# Tuning a nanobody against a Lachnospiraceae nucleotidyltransferase domain

The target is a nucleotidyltransferase domain-containing protein from Lachnospiraceae, and the binder is a nanobody (VHH). All structures and binding effects described here come from computation rather than experiment.

Target sequence: MTAQVSKIVENDFRKRLERVLYLIESYGIRYSEIGVFGSYARNDYVAASDIDLCIITDYRPGLKVSGSLREDAEELNVDIVWITPDSFQNSDSRFMTNIRKDYRRVA

Starting nanobody: EVQLVESGGGLVQAGESLRLSCAASGSLSRILSMGWYRQPPGKQREGVAAILSNDRTIYAESVKGRFAISKANAKNTVYLQMNSLRPEDTAVYYCKVVDQDGIYWGQGTQVTVSS

Here is the predicted structure of the unmutated complex.
């Protein structure tokens, strides 16, 4: 492992995650759980990586609200995906299978 | 359309208190969240506190124990009680309301805390 990636980068990503979780809560989003997937969840990310985050919910808000949250999260280099609990548990799509494989719950 | 009007800002000395109010008018749908953000001089806007539709409250770590958020549903009004103010609390404070269909911001009210 490289020392730069393990410490400074790790602290930056942890702070981004904390900020985006606060952001999601401040929008009043109802959710079953929130998790990460992709390179951050696998712990194989680099400094330039985004955090891939999914919100598992049946209560997605309207397009203006979800779009605004997406834009705010993009300022933190966090990509948000909305997933229903049924899709998370039962979908056979390659996309969903890949998410479940890496998934790590953070809220 | 929806308008948010903040009031209660001003100049105070460190250790004093202020109470901010934000009244929402117009046609709001189901409110998800009401809250406060602030923008300190030369810094990015940051969240301060929010109160959710189920009355759960959230606070930024820097204000926990000093600030309290509350609401009056009949008046569509959110309040921020700010106690033990410090110079680093100096900022323009913005009210934010999220309903099912939109996001609304106030014009901002200045809070200045002198040492």

Residues are numbered sequentially along each chain, not by an antibody scheme. The target site has two parts. One is a helix bearing Y22, E25, S26 and Y27, followed by a loop at G28 and I29. The other is the loop from R60 to G62, leading into a helix bearing K64, V65 and S68.

In the starting model, binder S33 hydrogen-bonds to the backbone of target S26, and binder R56 forms a salt bridge with target E25. Binder I58 rests against the first helix, while V98 and I103 in CDR3 cover target Y27 and V65.

All mutations are in the binder. Each mutant is built on and compared with the reference, the best design up to that point.

## 1. Mutant R30N+L32I

Following R30N+L32I, the complex shows improved predicted binding. Both positions are in CDR1. Residue 30 has no lasting contact in either form, and I32 only grazes target G28, against which L32 rested. Elsewhere, framework E46 gains a salt bridge with target R19, while framework Y37 trades its hydrogen bond to target S26 for contact with L23. These indirect changes may explain the gain. The mutant becomes the reference.

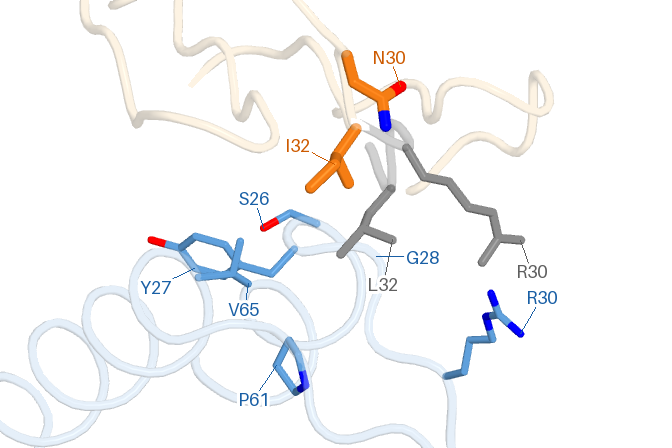
L32I+R30N near target Y27, G28 and P61, with old side chains in gray, new ones in orange and target residues in blue. In every panel, a dashed line is a polar contact in that particular model; some don't hold up in repeat predictions, and the text doesn't count them.

## 2. Mutant G102S+I103L

G102S+I103L leaves the nanobody a weaker binder by prediction, with no reliable bound structure. In the reference, CDR3 residue I103 lies against target Y27 and S68, and G102 skims K64. Leucine branches differently and may fit less well, or the loop may resist serine at 102. The reference stands.

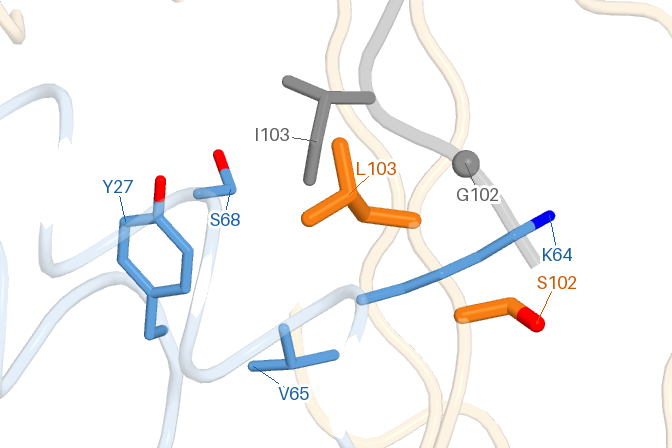
I103L+G102S with target Y27, K64, V65 and S68.

## 3. Mutant L52N+R56K+Y59L

The L52N+R56K+Y59L mutant is judged worse in modelled binding, and its placement is uncertain. Of these CDR2 residues, L52 and Y59 have only marginal contacts, whereas R56 pairs with target E25. Lysine keeps the charge but lacks arginine's broad hydrogen-bonding head, making it a plausible culprit. None of the three is kept.

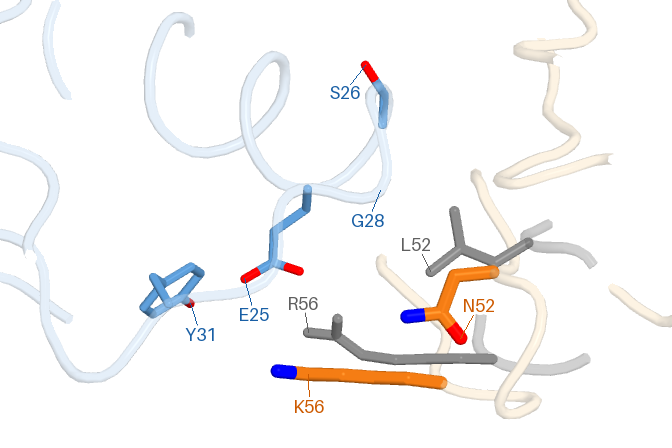
R56K+L52N with target E25, S26, G28 and Y31.

## 4. Mutant I58V+Q100E

Following I58V+Q100E, computed binding is about the same. The smaller valine still reaches target Y22 and E25. In this pose, CDR3 residue 100 has no lasting contact as glutamine or glutamate, which may be why the added charge is tolerated. The reference is unchanged.

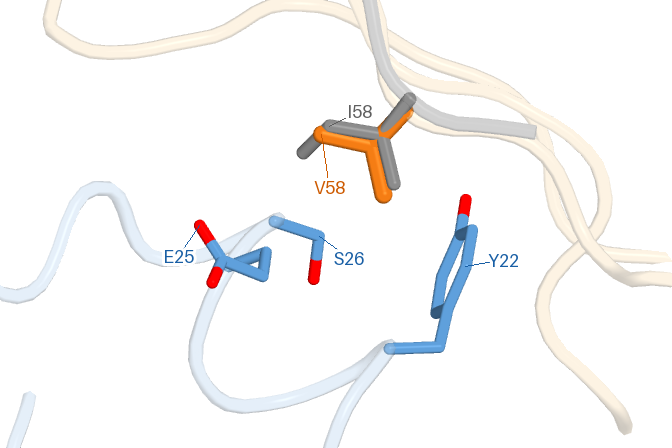
I58V with target Y22, E25 and S26.

## 5. Mutant L52S+I58V+G102D

L52S+I58V+G102D makes the nanobody a much stronger binder by prediction. Where glycine offered no side chain, D102 forms a salt bridge with target K64. V58 adds target S26 to its contacts, and residue 52 remains peripheral. The pose shifts: several framework contacts disappear, while binder R56 gains a hydrogen bond to the backbone of target I29.

The new charge pair is an appealing explanation, although smaller CDR2 side chains may also let the binder settle. All three mutations enter the reference.

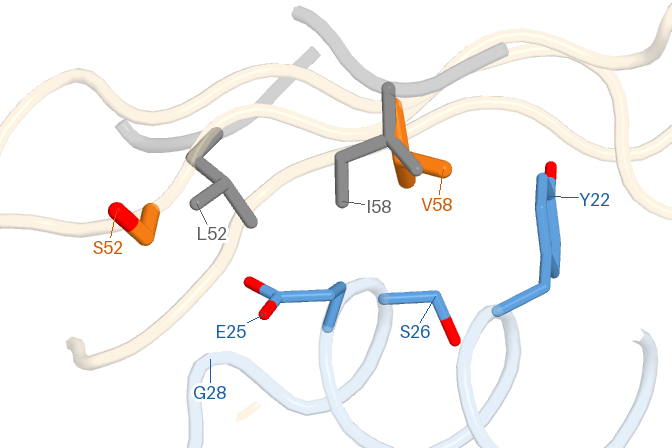
I58V+L52S with target Y22, E25, S26 and G28.

## 6. Mutant R56Q+I103A

The R56Q+I103A mutant is judged far worse in predicted binding and cannot be placed reliably. Neutral glutamine cannot sustain the salt bridge to target E25, and alanine removes most of the side chain that covers target V65. Both parts of the site probably lose support. The mutant is discarded.

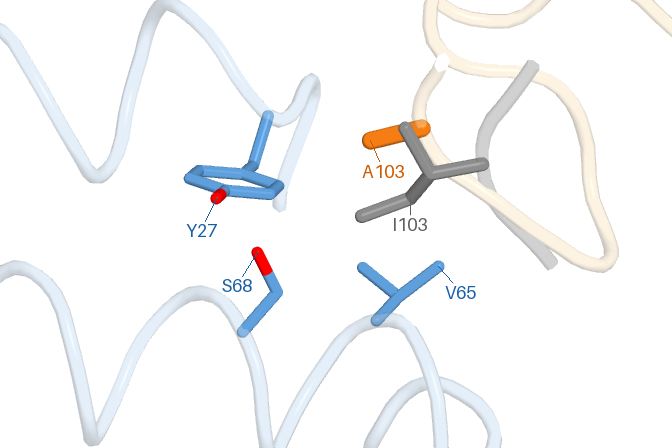
I103A with target Y27, V65 and S68.

## 7. Mutant V58I+D99E

Following V58I+D99E, the complex shows impaired predicted binding. Each mutation adds one carbon. Residue 58 still meets target Y22, E25 and S26, and CDR3 residue 99 still only brushes V65, so the contacts do not explain the decline. The reference stands.

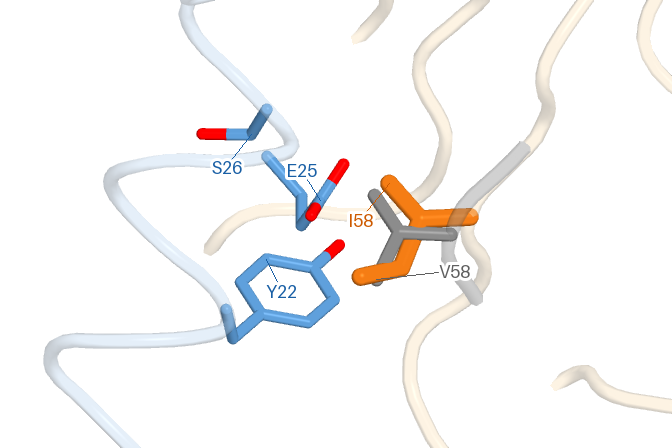
V58I with target Y22, E25 and S26.

## 8. Mutant N30R+R56K+Q100E

N30R+R56K+Q100E leaves the nanobody a weaker binder in the model. Residue 30 stays out of contact. K56 keeps the salt bridge to target E25 but loses the hydrogen bond to I29.

Unlike in mutant 4, binder Q100 is now engaged with the target loop. E100 retains the backbone link to G62 but loses the contact with P61 and the hydrogen bond to the R60 backbone, plausibly because glutamate lacks an amide donor. Nothing is carried forward.

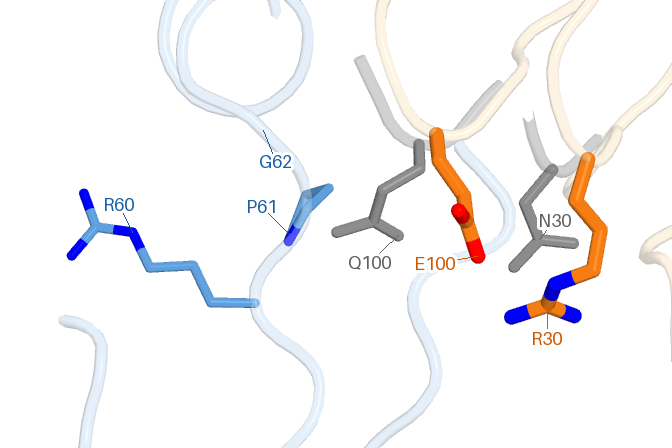
Q100E+N30R with target R60, P61 and G62.

## 9. Mutant S52R+V58I

The S52R+V58I mutant is judged worse in computed binding. Whereas serine only skims target G28, R52 pairs with E25 and hydrogen-bonds to the backbone of G28 and I29. However, binder R56 loses its own bond to I29, and binder S33, I58 and V98 lose contact with target Y27, S26 and V65, respectively. The second arginine may compete with the first and unsettle the fit. The reference is retained.

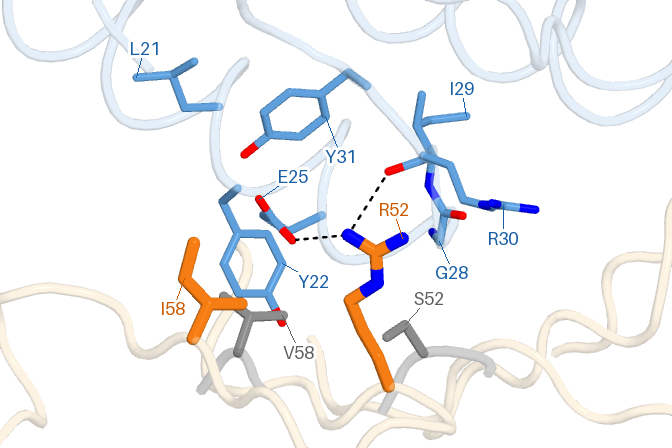
V58I+S52R with target Y22, E25, G28 and I29.

## 10. Mutant V58K+K96L

Following V58K+K96L, predicted binding is severely impaired, and no dependable pose emerges. CDR3 residue K96 has only a glancing contact with target Y27, but V58 nestles against Y22, E25 and S26. A long, charged lysine probably suits that space poorly, despite the nearby glutamate. Both mutations are dropped.

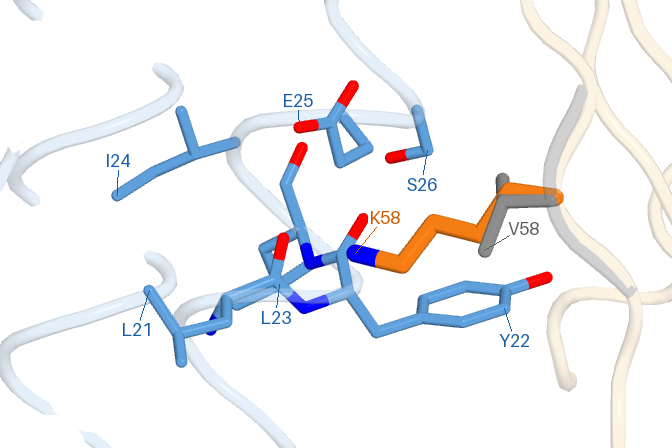
V58K laid onto the reference pose, with target Y22, E25 and S26.

## 11. Mutant I32L+R56L+D102G

I32L+R56L+D102G leaves the nanobody a weaker binder by prediction. L32 regains contact with target G28, but L56 no longer engages E25 or I29, and G102 cannot pair with K64. The loss of both salt bridges is the likeliest cause. The reference stands.

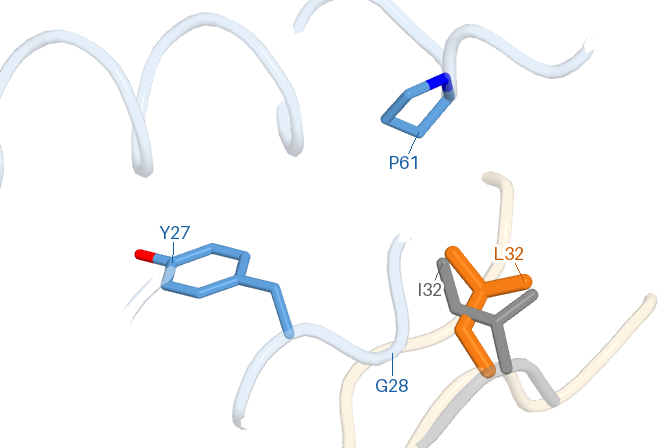
I32L with target Y27, G28 and P61.

## 12. Mutant S33A+I103V

The S33A+I103V mutant is judged worse in modelled binding. Alanine still touches target Y27 but has no hydroxyl, and the hydrogen bond to the S26 backbone disappears. V103 reaches target Y27 and S68 as well as V65, yet binder R56 and Q100 lose their bonds to target I29 and R60. The wider nonpolar contact apparently fails to repay the lost hydrogen bonds. Neither mutation is kept.

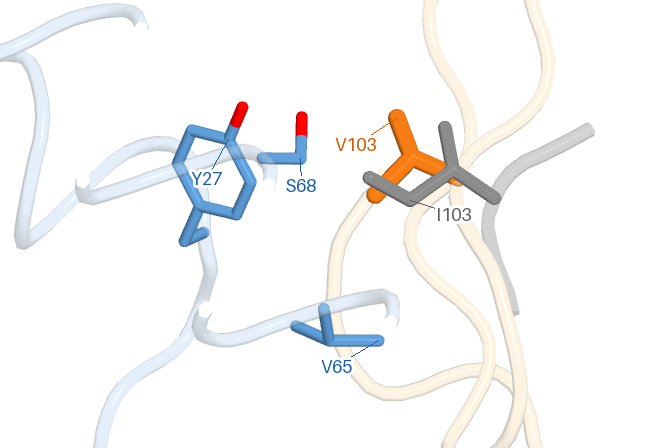
I103V with target Y27, V65 and S68.

## 13. Mutant R56I+V58N+Q100S

Following R56I+V58N+Q100S, the complex shows greatly impaired predicted binding. The nanobody adopts a different pose. I56 leaves target E25 for Y27, K64 and V65, N58 moves to Y27, and residue 100 abandons the target loop for R19. Together, the replaced residues probably help set the binder's orientation. The mutant is discarded.

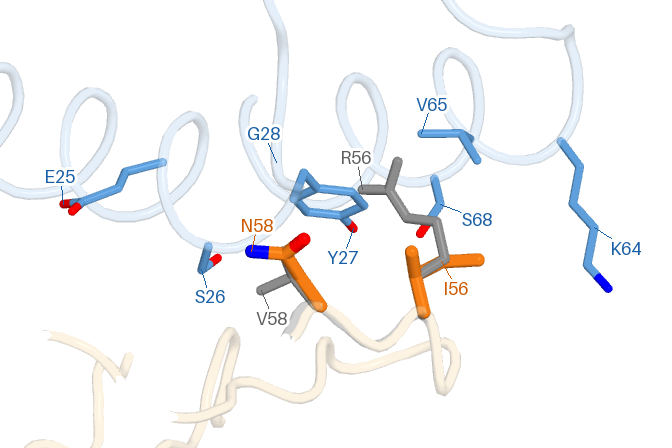
R56I+V58N with the old binder laid onto the new pose, showing target E25, Y27, K64 and V65.

## 14. Mutant A50L+I103V

A50L+I103V leaves the nanobody a much weaker binder in the model. CDR2 residue A50 touches only target S26, whereas leucine also reaches Y22 and E25. The pose shifts, V103 loses target V65, and binder R56 loses its bond to I29. The added bulk may pry the binder out of position, though I103V could contribute. The reference is unchanged.

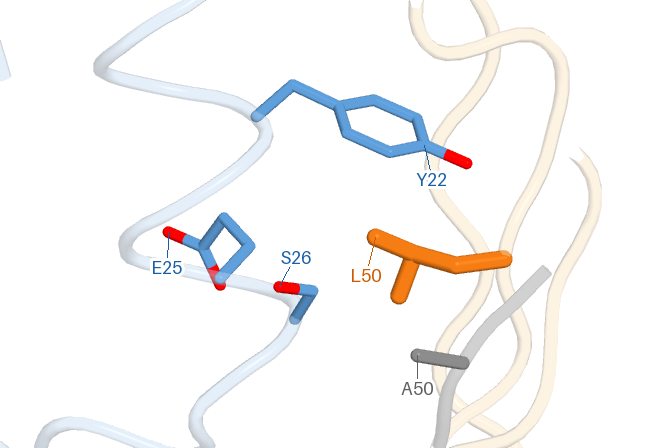
A50L with target Y22, E25 and S26.

## 15. Mutant I32L+D55G

The I32L+D55G mutant is judged better in predicted binding. L32 rests against target G28, which isoleucine only grazes. CDR2 residue 55 has no lasting contact in either form, although glycine may ease the loop's turn. Binder S33 loses contact with target Y27 and R56 loses its bond to I29, so that bond appears dispensable, and the contacts only partly explain the gain. The mutant becomes the reference.

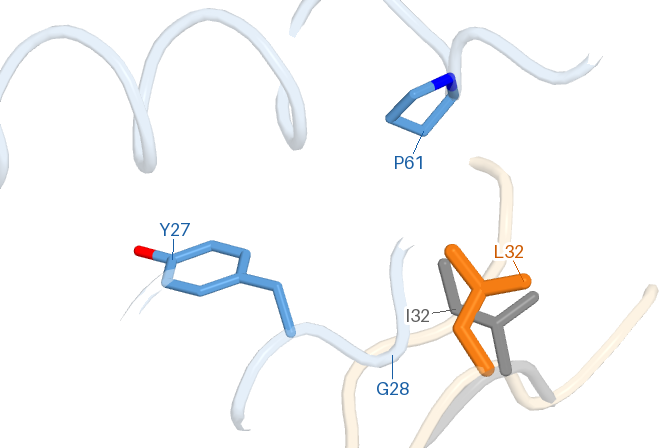
I32L with target Y27, G28 and P61.

## 16. Mutant S33D+R56K+K96R

Following S33D+R56K+K96R, computed binding is sharply impaired, with no credible bound structure. Aspartate places a charge where serine hydrogen-bonds to the backbone of target S26, which is probably costly. Lysine also alters the partner of target E25, and residue 96 grows beside Y27. The reference stands.

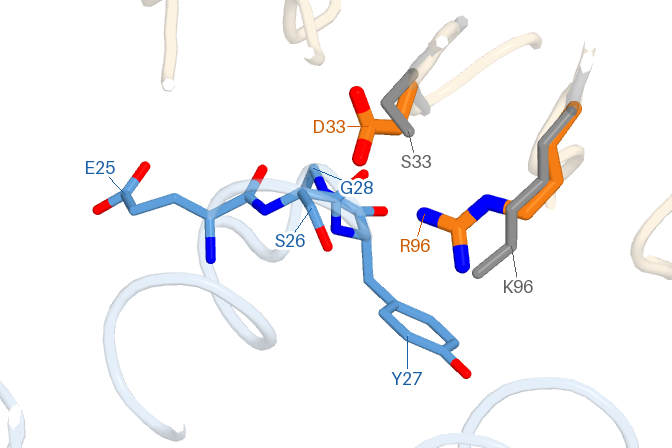
S33D+K96R laid onto the reference pose, with target E25, S26, Y27 and G28.

## The resulting design

Mutant 15 is the best design overall. It carries R30N+L52S+D55G+I58V+G102D relative to the start, and is predicted to bind far better, with a confidently modelled interface.

Final nanobody: EVQLVESGGGLVQAGESLRLSCAASGSLSNILSMGWYRQPPGKQREGVAAISSNGRTVYAESVKGRFAISKANAKNTVYLQMNSLRPEDTAVYYCKVVDQDDIYWGQGTQVTVSS

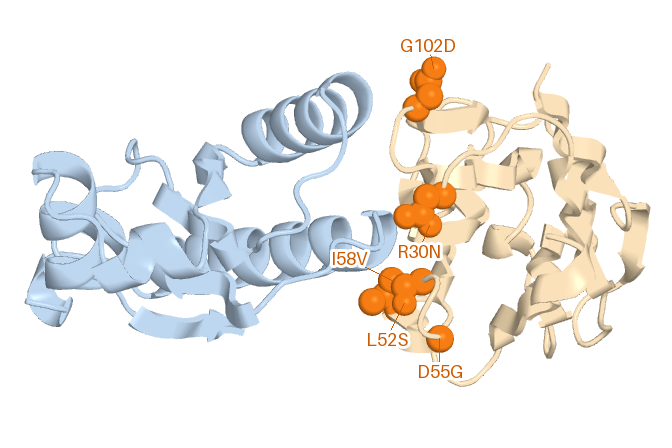
The final complex, with the target in pale blue, the binder in pale orange and side chains that differ from the start as orange spheres.

## What the target wants

The predictions favor a salt bridge to each part of the site: binder R56 with target E25, and binder D102 with target K64. Every mutant that replaces R56 fares worse, even with lysine, although no mutation is tested alone.

Against the first helix, they favor compact binder residues: serine at 33 to hydrogen-bond to target S26, alanine at 50, and valine at 58. Binder L32 covers target G28, and serine suffices at 52. In CDR3, nonpolar V98 and I103 cover target Y27 and V65, while the neutral amide of Q100 suits the loop from R60 to G62.

The models argue against bulk at binder position 50, a second arginine at 52, charge at 33 or 58, and shortening or reshaping I103. Extra contacts made by one side chain appear to be a poor trade when they displace the rest of the interface.